The target, acyl-coenzyme A thioesterase THEM4 from Megasphaera: MDLKQTDAANRDTWCFACGTDNPIGLKLKMTITGQSCVAYFTPRREHQSYADRMHGGLISTLLDEVMGDYIFKTTGIPAYTAKIDVRFRKAARIGETLKVEGRIVQHRGRLYITEGSVTKEDGTVVAEATARMMTAK

Our starting binder, a nanobody: QVQLVESGGGLVQAGGSLRLSCGASGTISNFNIIGWYRQASGKQRELVASIISNGITDYADSVKGRFTISRDNAKNTVYLQMNSLKPEDTAVYYCKANQYANGRFYYYWGQGTQVTVSS

Here is the predicted structure of the unmutated complex.
Amino acid sequence: MDLKQTDAANRDTWCFACGTDNPIGLKLKMTITGQSCVAYFTPRREHQSYADRMHGGLISTLLDEVMGDYIFKTTGIPAYTAKIDVRFRKAARIGETLKVEGRIVQHRGRLYITEGSVTKEDGTVVAEATARMMTAK
Amino acid sequence: QVQLVESGGGLVQAGGSLRLSCGASGTISNFNIIGWYRQASGKQRELVASIISNGITDYADSVKGRFTISRDNAKNTVYLQMNSLKPEDTAVYYCKANQYANGRFYYYWGQGTQVTVSS
């Protein structure tokens, strides 16, 4: 038996999206369920754009992070976003809990094609994304 | 403690087929990615095929169309079906599993099974 270990503590703790040390970070906690990478996020007032609406750029950040984290937790190698395409369907309001999902839909070498979604508790689709992501090695 | 054990290797004539099995002592659905690697004498170990926990596969160009990786969670086994074998496929074949759990990465290797393809 040959066991090798790398610690996720080598991950950047100042990441805006998931870093625990970033004082203005979103502090996403992401879990792999076998089919997707999932996080839940409830936007607060400091995340708003116009009154009571979550900023679209931050919705894009949620999507980018869960799609990249799926690759990282699968491979142990950081993935860099080469392209992300986000389509916004409905507003997310401050105080609404959002489900954020990402998944790998194609893999070839260092290239990963991913999809992501942000949905409300009632199933309403807030946003959808596709991305092309590359591992460094 | 997870152990991976390869089986199904052997001697086969060119053009023949073999199916390799990778059995695990732990639950294979808990692995994020499982791959088959091979190492020919005097060469570096190379990835042959991989399967992600969601079923997405990837193959080395040299085996694409001839080899198929698959997973059977009920039998707790990953397979490599190798068709149209060539002498250049001769190598020790290893399975490897990656697991992310409790904030840590774990990598498991089997001990290998020899595949020899004669002309």

The site takes in the target's N-terminal stretch, M1 to A9, the loop residues I32, G34 and Q35, a helix running through Y70 to T75 with G76 just beyond, and a strand from R103 to R108, followed by G109. We number each chain sequentially, without an antibody scheme. Every structure and every shift in binding here is computed, not measured.

## Candidate 1: I33P

Compared with the starting design, I33P in CDR1 is predicted to reduce affinity sharply. The isoleucine rests against the target's T74. With proline, the complex cannot be modelled reliably, so we have no new contacts to read. Proline may distort the loop as well as removing that packing.

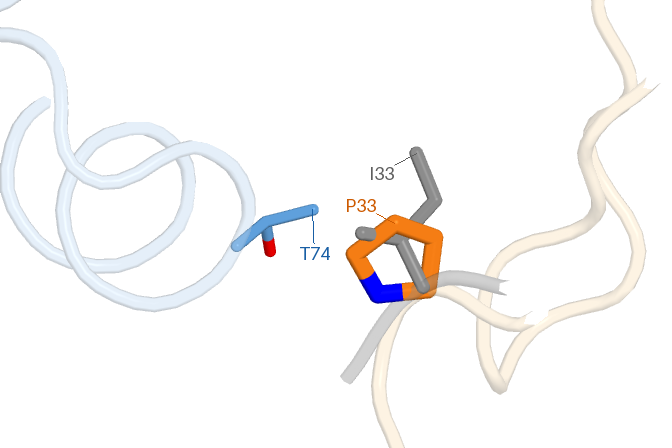
The binder's I33P change near target T74, with the old side chain gray, the new one orange and the target's residues blue. Only one of the repeated predictions is pictured each time, with dashes for its possible hydrogen bonds; the description keeps to bonds found in a majority of the models.

## Candidate 2: R104S

Next, R104S in CDR3. The predicted verdict: an equivalent binder. Arginine only grazes the target's T6 and A8, while serine sits against Q5 and hydrogen-bonds to it. That contact brings no apparent benefit, and we keep arginine.

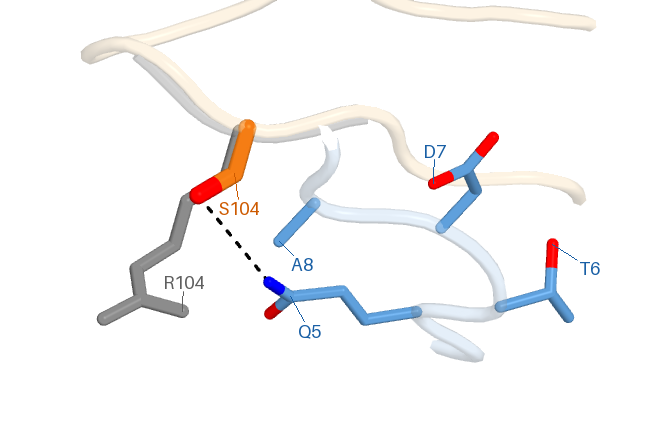
R104S beside target Q5, T6, D7 and A8.

## Candidate 3: N98W

The bottom line on N98W, in CDR3: much poorer predicted binding. Asparagine merely brushes the target's T74 and T75. Tryptophan lies against T75 and G76 and hydrogen-bonds to the T74 backbone, and binder D61 gains a salt bridge to target R108. But binder I33 loses its hold on T74, so perhaps the bulky ring displaces a better fit.

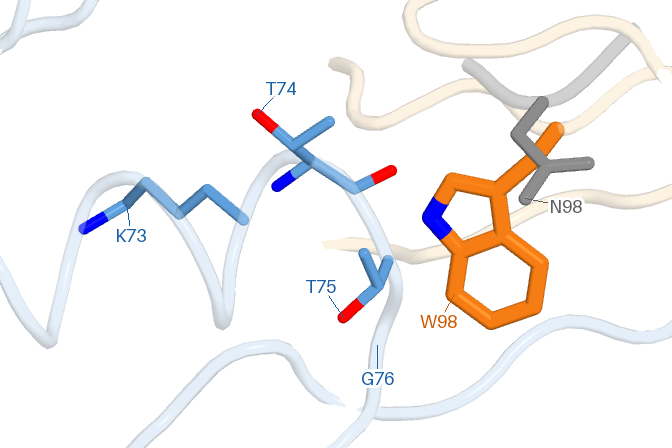
N98W beside target K73, T74, T75 and G76.

## Candidate 4: Y107N

Y107N, also in CDR3, is predicted to weaken affinity greatly. The tyrosine makes a backbone-to-backbone hydrogen bond with target K4, whereas asparagine just skims K4, Q5 and T6. A side-chain change has cost us a main-chain bond, which suggests that the ring helps position this segment.

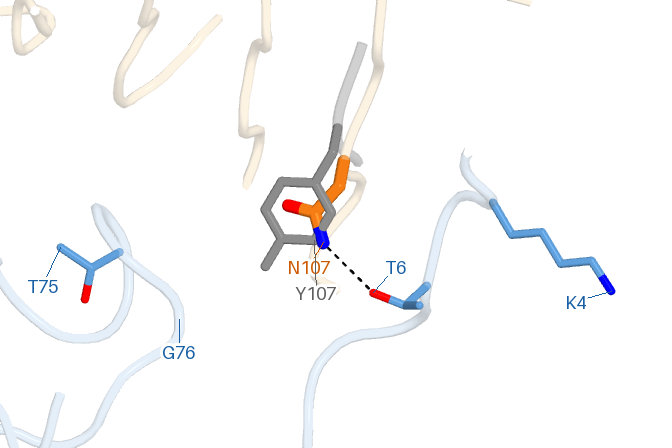
Y107N beside target K4, T6, T75 and G76.

## Candidate 5: I56V

For I56V, in CDR2, the predicted verdict is an improved binder. Isoleucine lies along the target's V105, Q106 and H107; valine lies along I104, V105 and Q106. Binder Q111 also picks up target M1. Valine is still branched and hydrophobic but a carbon smaller, and may settle more snugly against the strand. This becomes the running best.

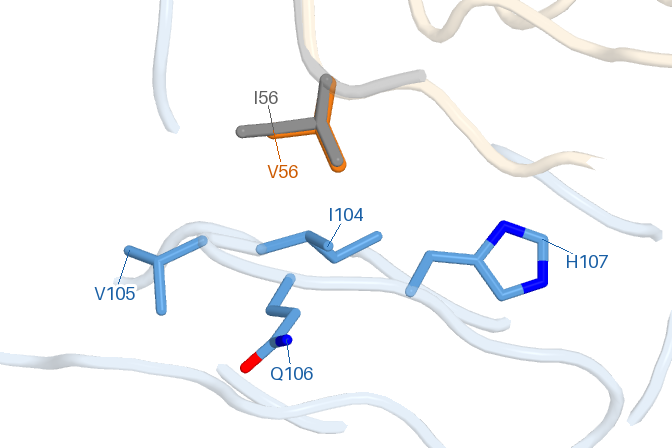
I56V beside target I104, V105, Q106 and H107.

## Candidate 6: S53A

S53A, added in CDR2, comes out with better predicted binding. Serine hardly reaches the target's Q35 and Y70, while alanine nestles against G34. Plausibly, a methyl group suits that close approach better than a hydroxyl with no partner.

Elsewhere, binder N54 loses its hydrogen bond to target Y70, binder G103 gains a backbone bond with target A9, and binder F105 moves from A8 to A9. The running best now carries I56V and S53A.

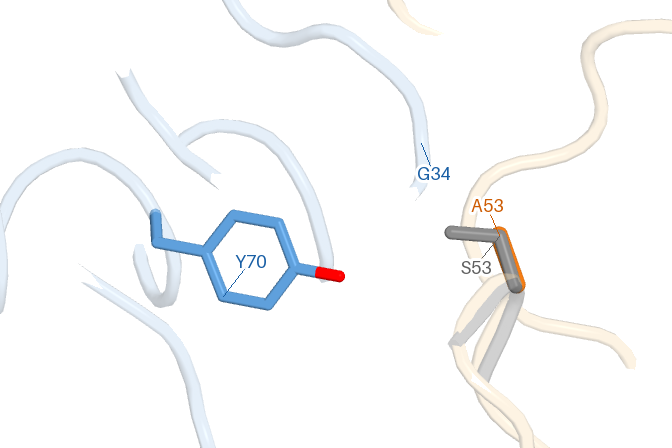
S53A beside target G34 and Y70.

## Candidate 7: F105W

Against that running best, F105W in CDR3 is predicted to reduce affinity. Phenylalanine touches the target's A9, F72, K73 and G76, and its backbone bonds to that of T6. Tryptophan keeps the F72, K73 and G76 contacts, adds hydrogen bonds to the F72 and K73 backbones, and leans on T6. Binder R104 even gains a salt bridge to target D7.

But the T6 backbone bond goes, as do both F105's and G103's links to A9. The larger ring seems to unsettle the pairing with the target's N-terminal stretch.

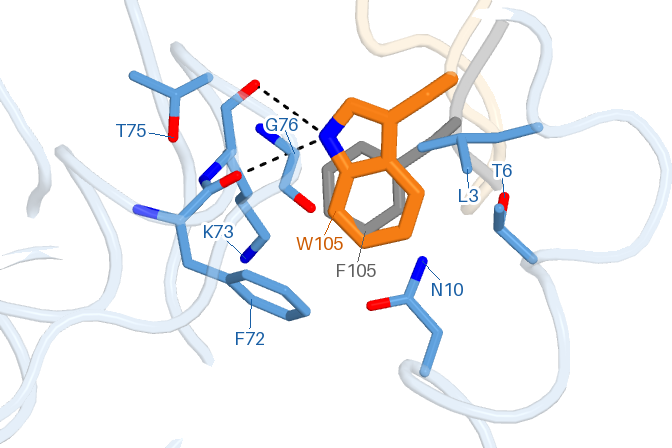
F105W among target L3, T6, N10, F72, K73, T75 and G76.

## Candidate 8: F105Y

Now F105Y. The predicted verdict: a severely impaired binder. Tyrosine contacts the target's T6, F72, K73 and G76 and hydrogen-bonds to the backbones of F72 and G76. Again the T6 backbone bond and the A9 packing disappear, and binder V56 loses a contact with target H107. New polar bonds apparently cannot replace phenylalanine's fit, though the contacts don't explain why a hydroxyl costs so much.

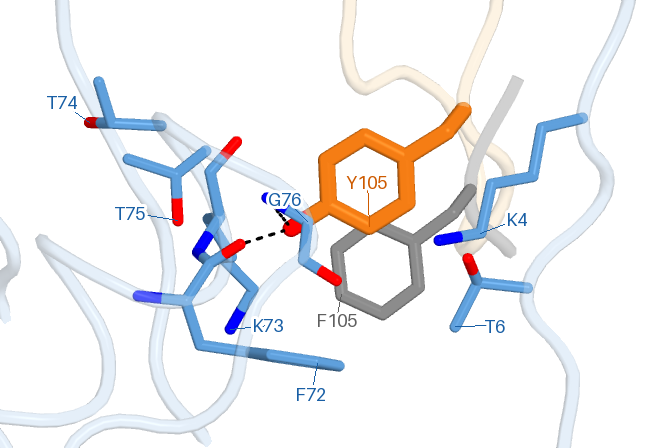
F105Y among target K4, T6 and F72 through G76.

## Candidate 9: I52V

With I52V, in CDR2, predicted binding is essentially unaffected. Isoleucine sits against the target's T74 and I104; valine keeps both and adds Y70. Either branched hydrophobic side chain seems to serve, and isoleucine stays.

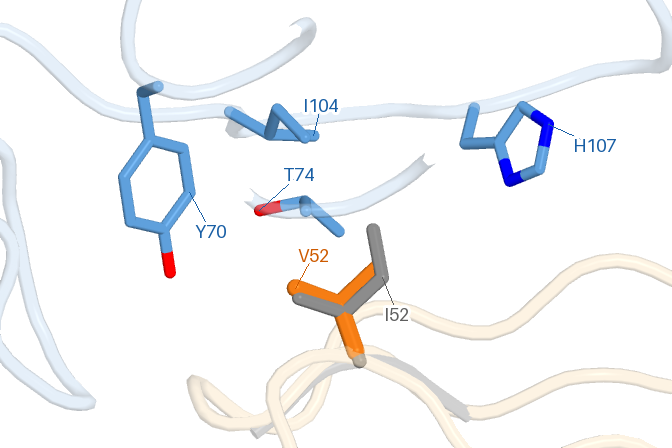
I52V beside target Y70, T74, I104 and H107.

## Candidate 10: Y100T

Y100T, in CDR3, is predicted to cut affinity substantially. Tyrosine spans the target's A9, I32 and K73. Threonine trades all that for a hydrogen bond to the K73 backbone, and binder N54 loses its backbone bond with target G34. The ring probably matters because it bridges separate parts of the target, beyond a short side chain's reach.

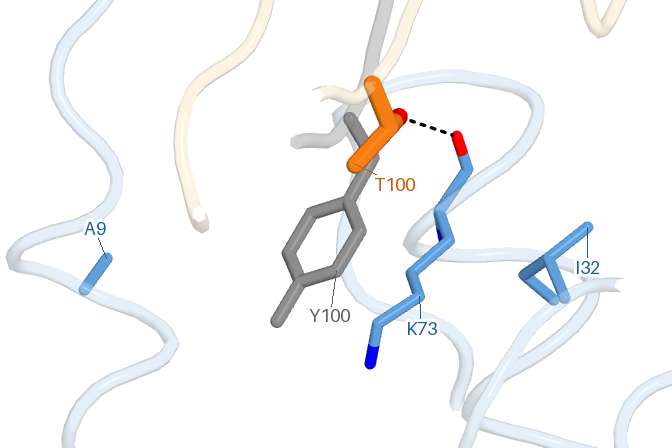
Y100T beside target A9, I32 and K73.

## Candidate 11: Y107D

On Y107D, the predicted verdict is a heavily impaired binder. In the running best, this tyrosine rests on target T6; aspartate only grazes K4. Binder R104 gains contact with target Q5, but G103 and F105 both let go of target A9. As with asparagine, a small polar residue seems unable to support CDR3 as the ring does.

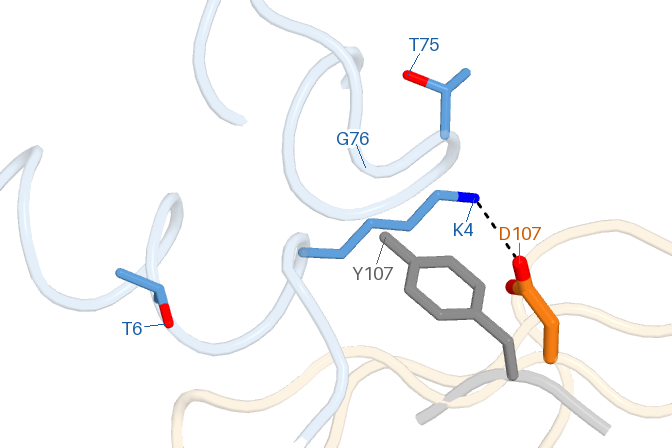
Y107D beside target K4, T6, T75 and G76.

## Candidate 12: Y106P

The bottom line on Y106P, next door: far poorer predicted binding. Tyrosine lies against target Q5, and proline touches T6 instead. That swap alone hardly explains the loss. Proline restricts the backbone and has no amide hydrogen, which may suit this part of CDR3 badly.

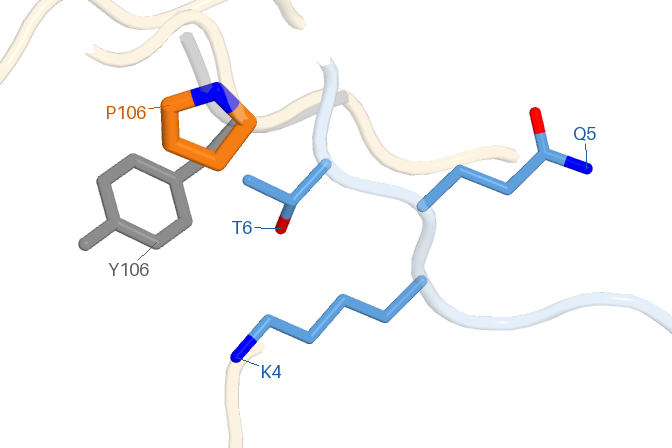
Y106P beside target K4, Q5 and T6.

## Candidate 13: F105L

F105L is predicted to lower affinity relative to the running best. Leucine keeps the target's F72, K73 and G76, and binder N98 gains a hydrogen bond to the T74 backbone. Yet, like tryptophan and tyrosine, it gives up the T6 backbone bond and the A9 packing. Phenylalanine's particular shape appears to matter, beyond its hydrophobicity.

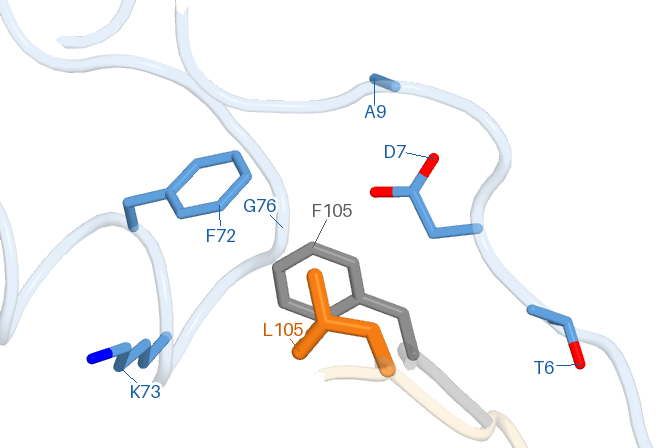
F105L among target T6, D7, A9, F72, K73 and G76.

## Candidate 14: I33S

For I33S, back in CDR1, the prediction is an impaired binder. Serine scarcely reaches target T74, where isoleucine sits firmly. Binder F105 also slips from target A9 to A8, and G103 loses its backbone bond there. Taken with proline, this suggests a need for a sizeable hydrophobic side chain against T74.

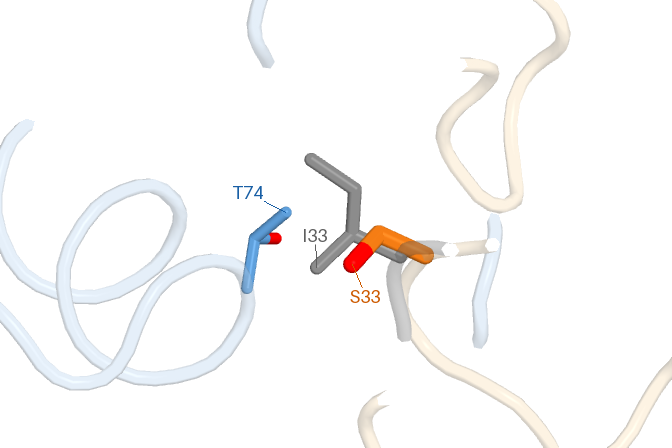
I33S beside target T74.

## Candidate 15: R104W

R104W leaves predicted binding about where it was. Arginine skims the target's T6 through A9, while tryptophan lies against K4 and Q5. Binder G103 and F105 lose their A9 contacts, so those are either dispensable or compensated here. As with serine, the position looks tolerant, and arginine stays.

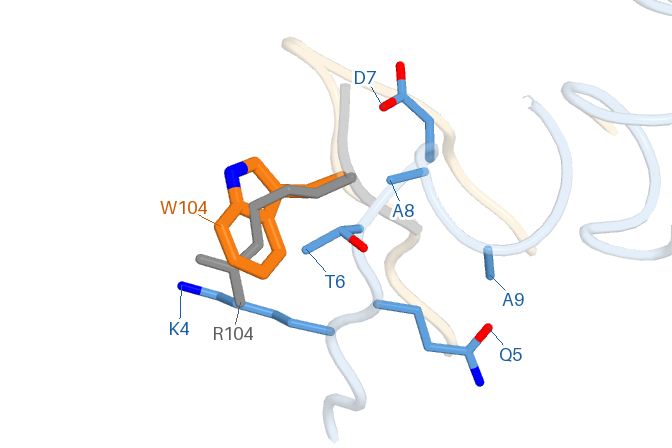
R104W beside target K4 through A9.

## What this target wants

The best design overall carries I56V and S53A, and is predicted to bind better than the start, with a confidently modelled interface.

Its sequence: QVQLVESGGGLVQAGGSLRLSCGASGTISNFNIIGWYRQASGKQRELVASIIANGVTDYADSVKGRFTISRDNAKNTVYLQMNSLKPEDTAVYYCKANQYANGRFYYYWGQGTQVTVSS

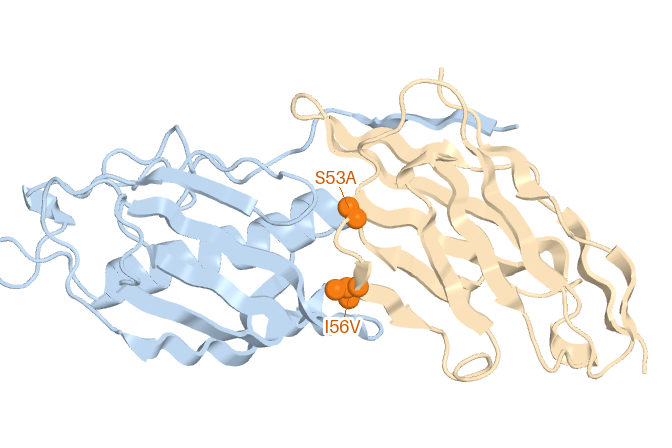
The whole final complex, with the target pale blue, the binder pale orange and the side chains that differ from the start as orange spheres.

In CDR2, the predictions favor compact nonpolar side chains: alanine at 53 against target G34, valine at 56 along the target strand, and isoleucine or valine at 52 against target T74 and I104. Binder N54 and D58 hydrogen-bond to the target's backbone, though neither is varied here. In CDR1, isoleucine at 33 is favored for covering target T74.

In CDR3, they favor keeping the aromatic residues: Y100 across target A9, I32 and K73, F105 between the target's N-terminal stretch and helix end, and Y106 and Y107 along target Q5 and T6. Binder position 104 accepts very different side chains.

They argue against proline at binder positions 33 and 106, small polar residues at 33, 100 and 107, tryptophan at 98, and tryptophan, tyrosine or leucine at 105. Above all, they favor preserving close packing and backbone pairing over collecting extra hydrogen bonds and salt bridges.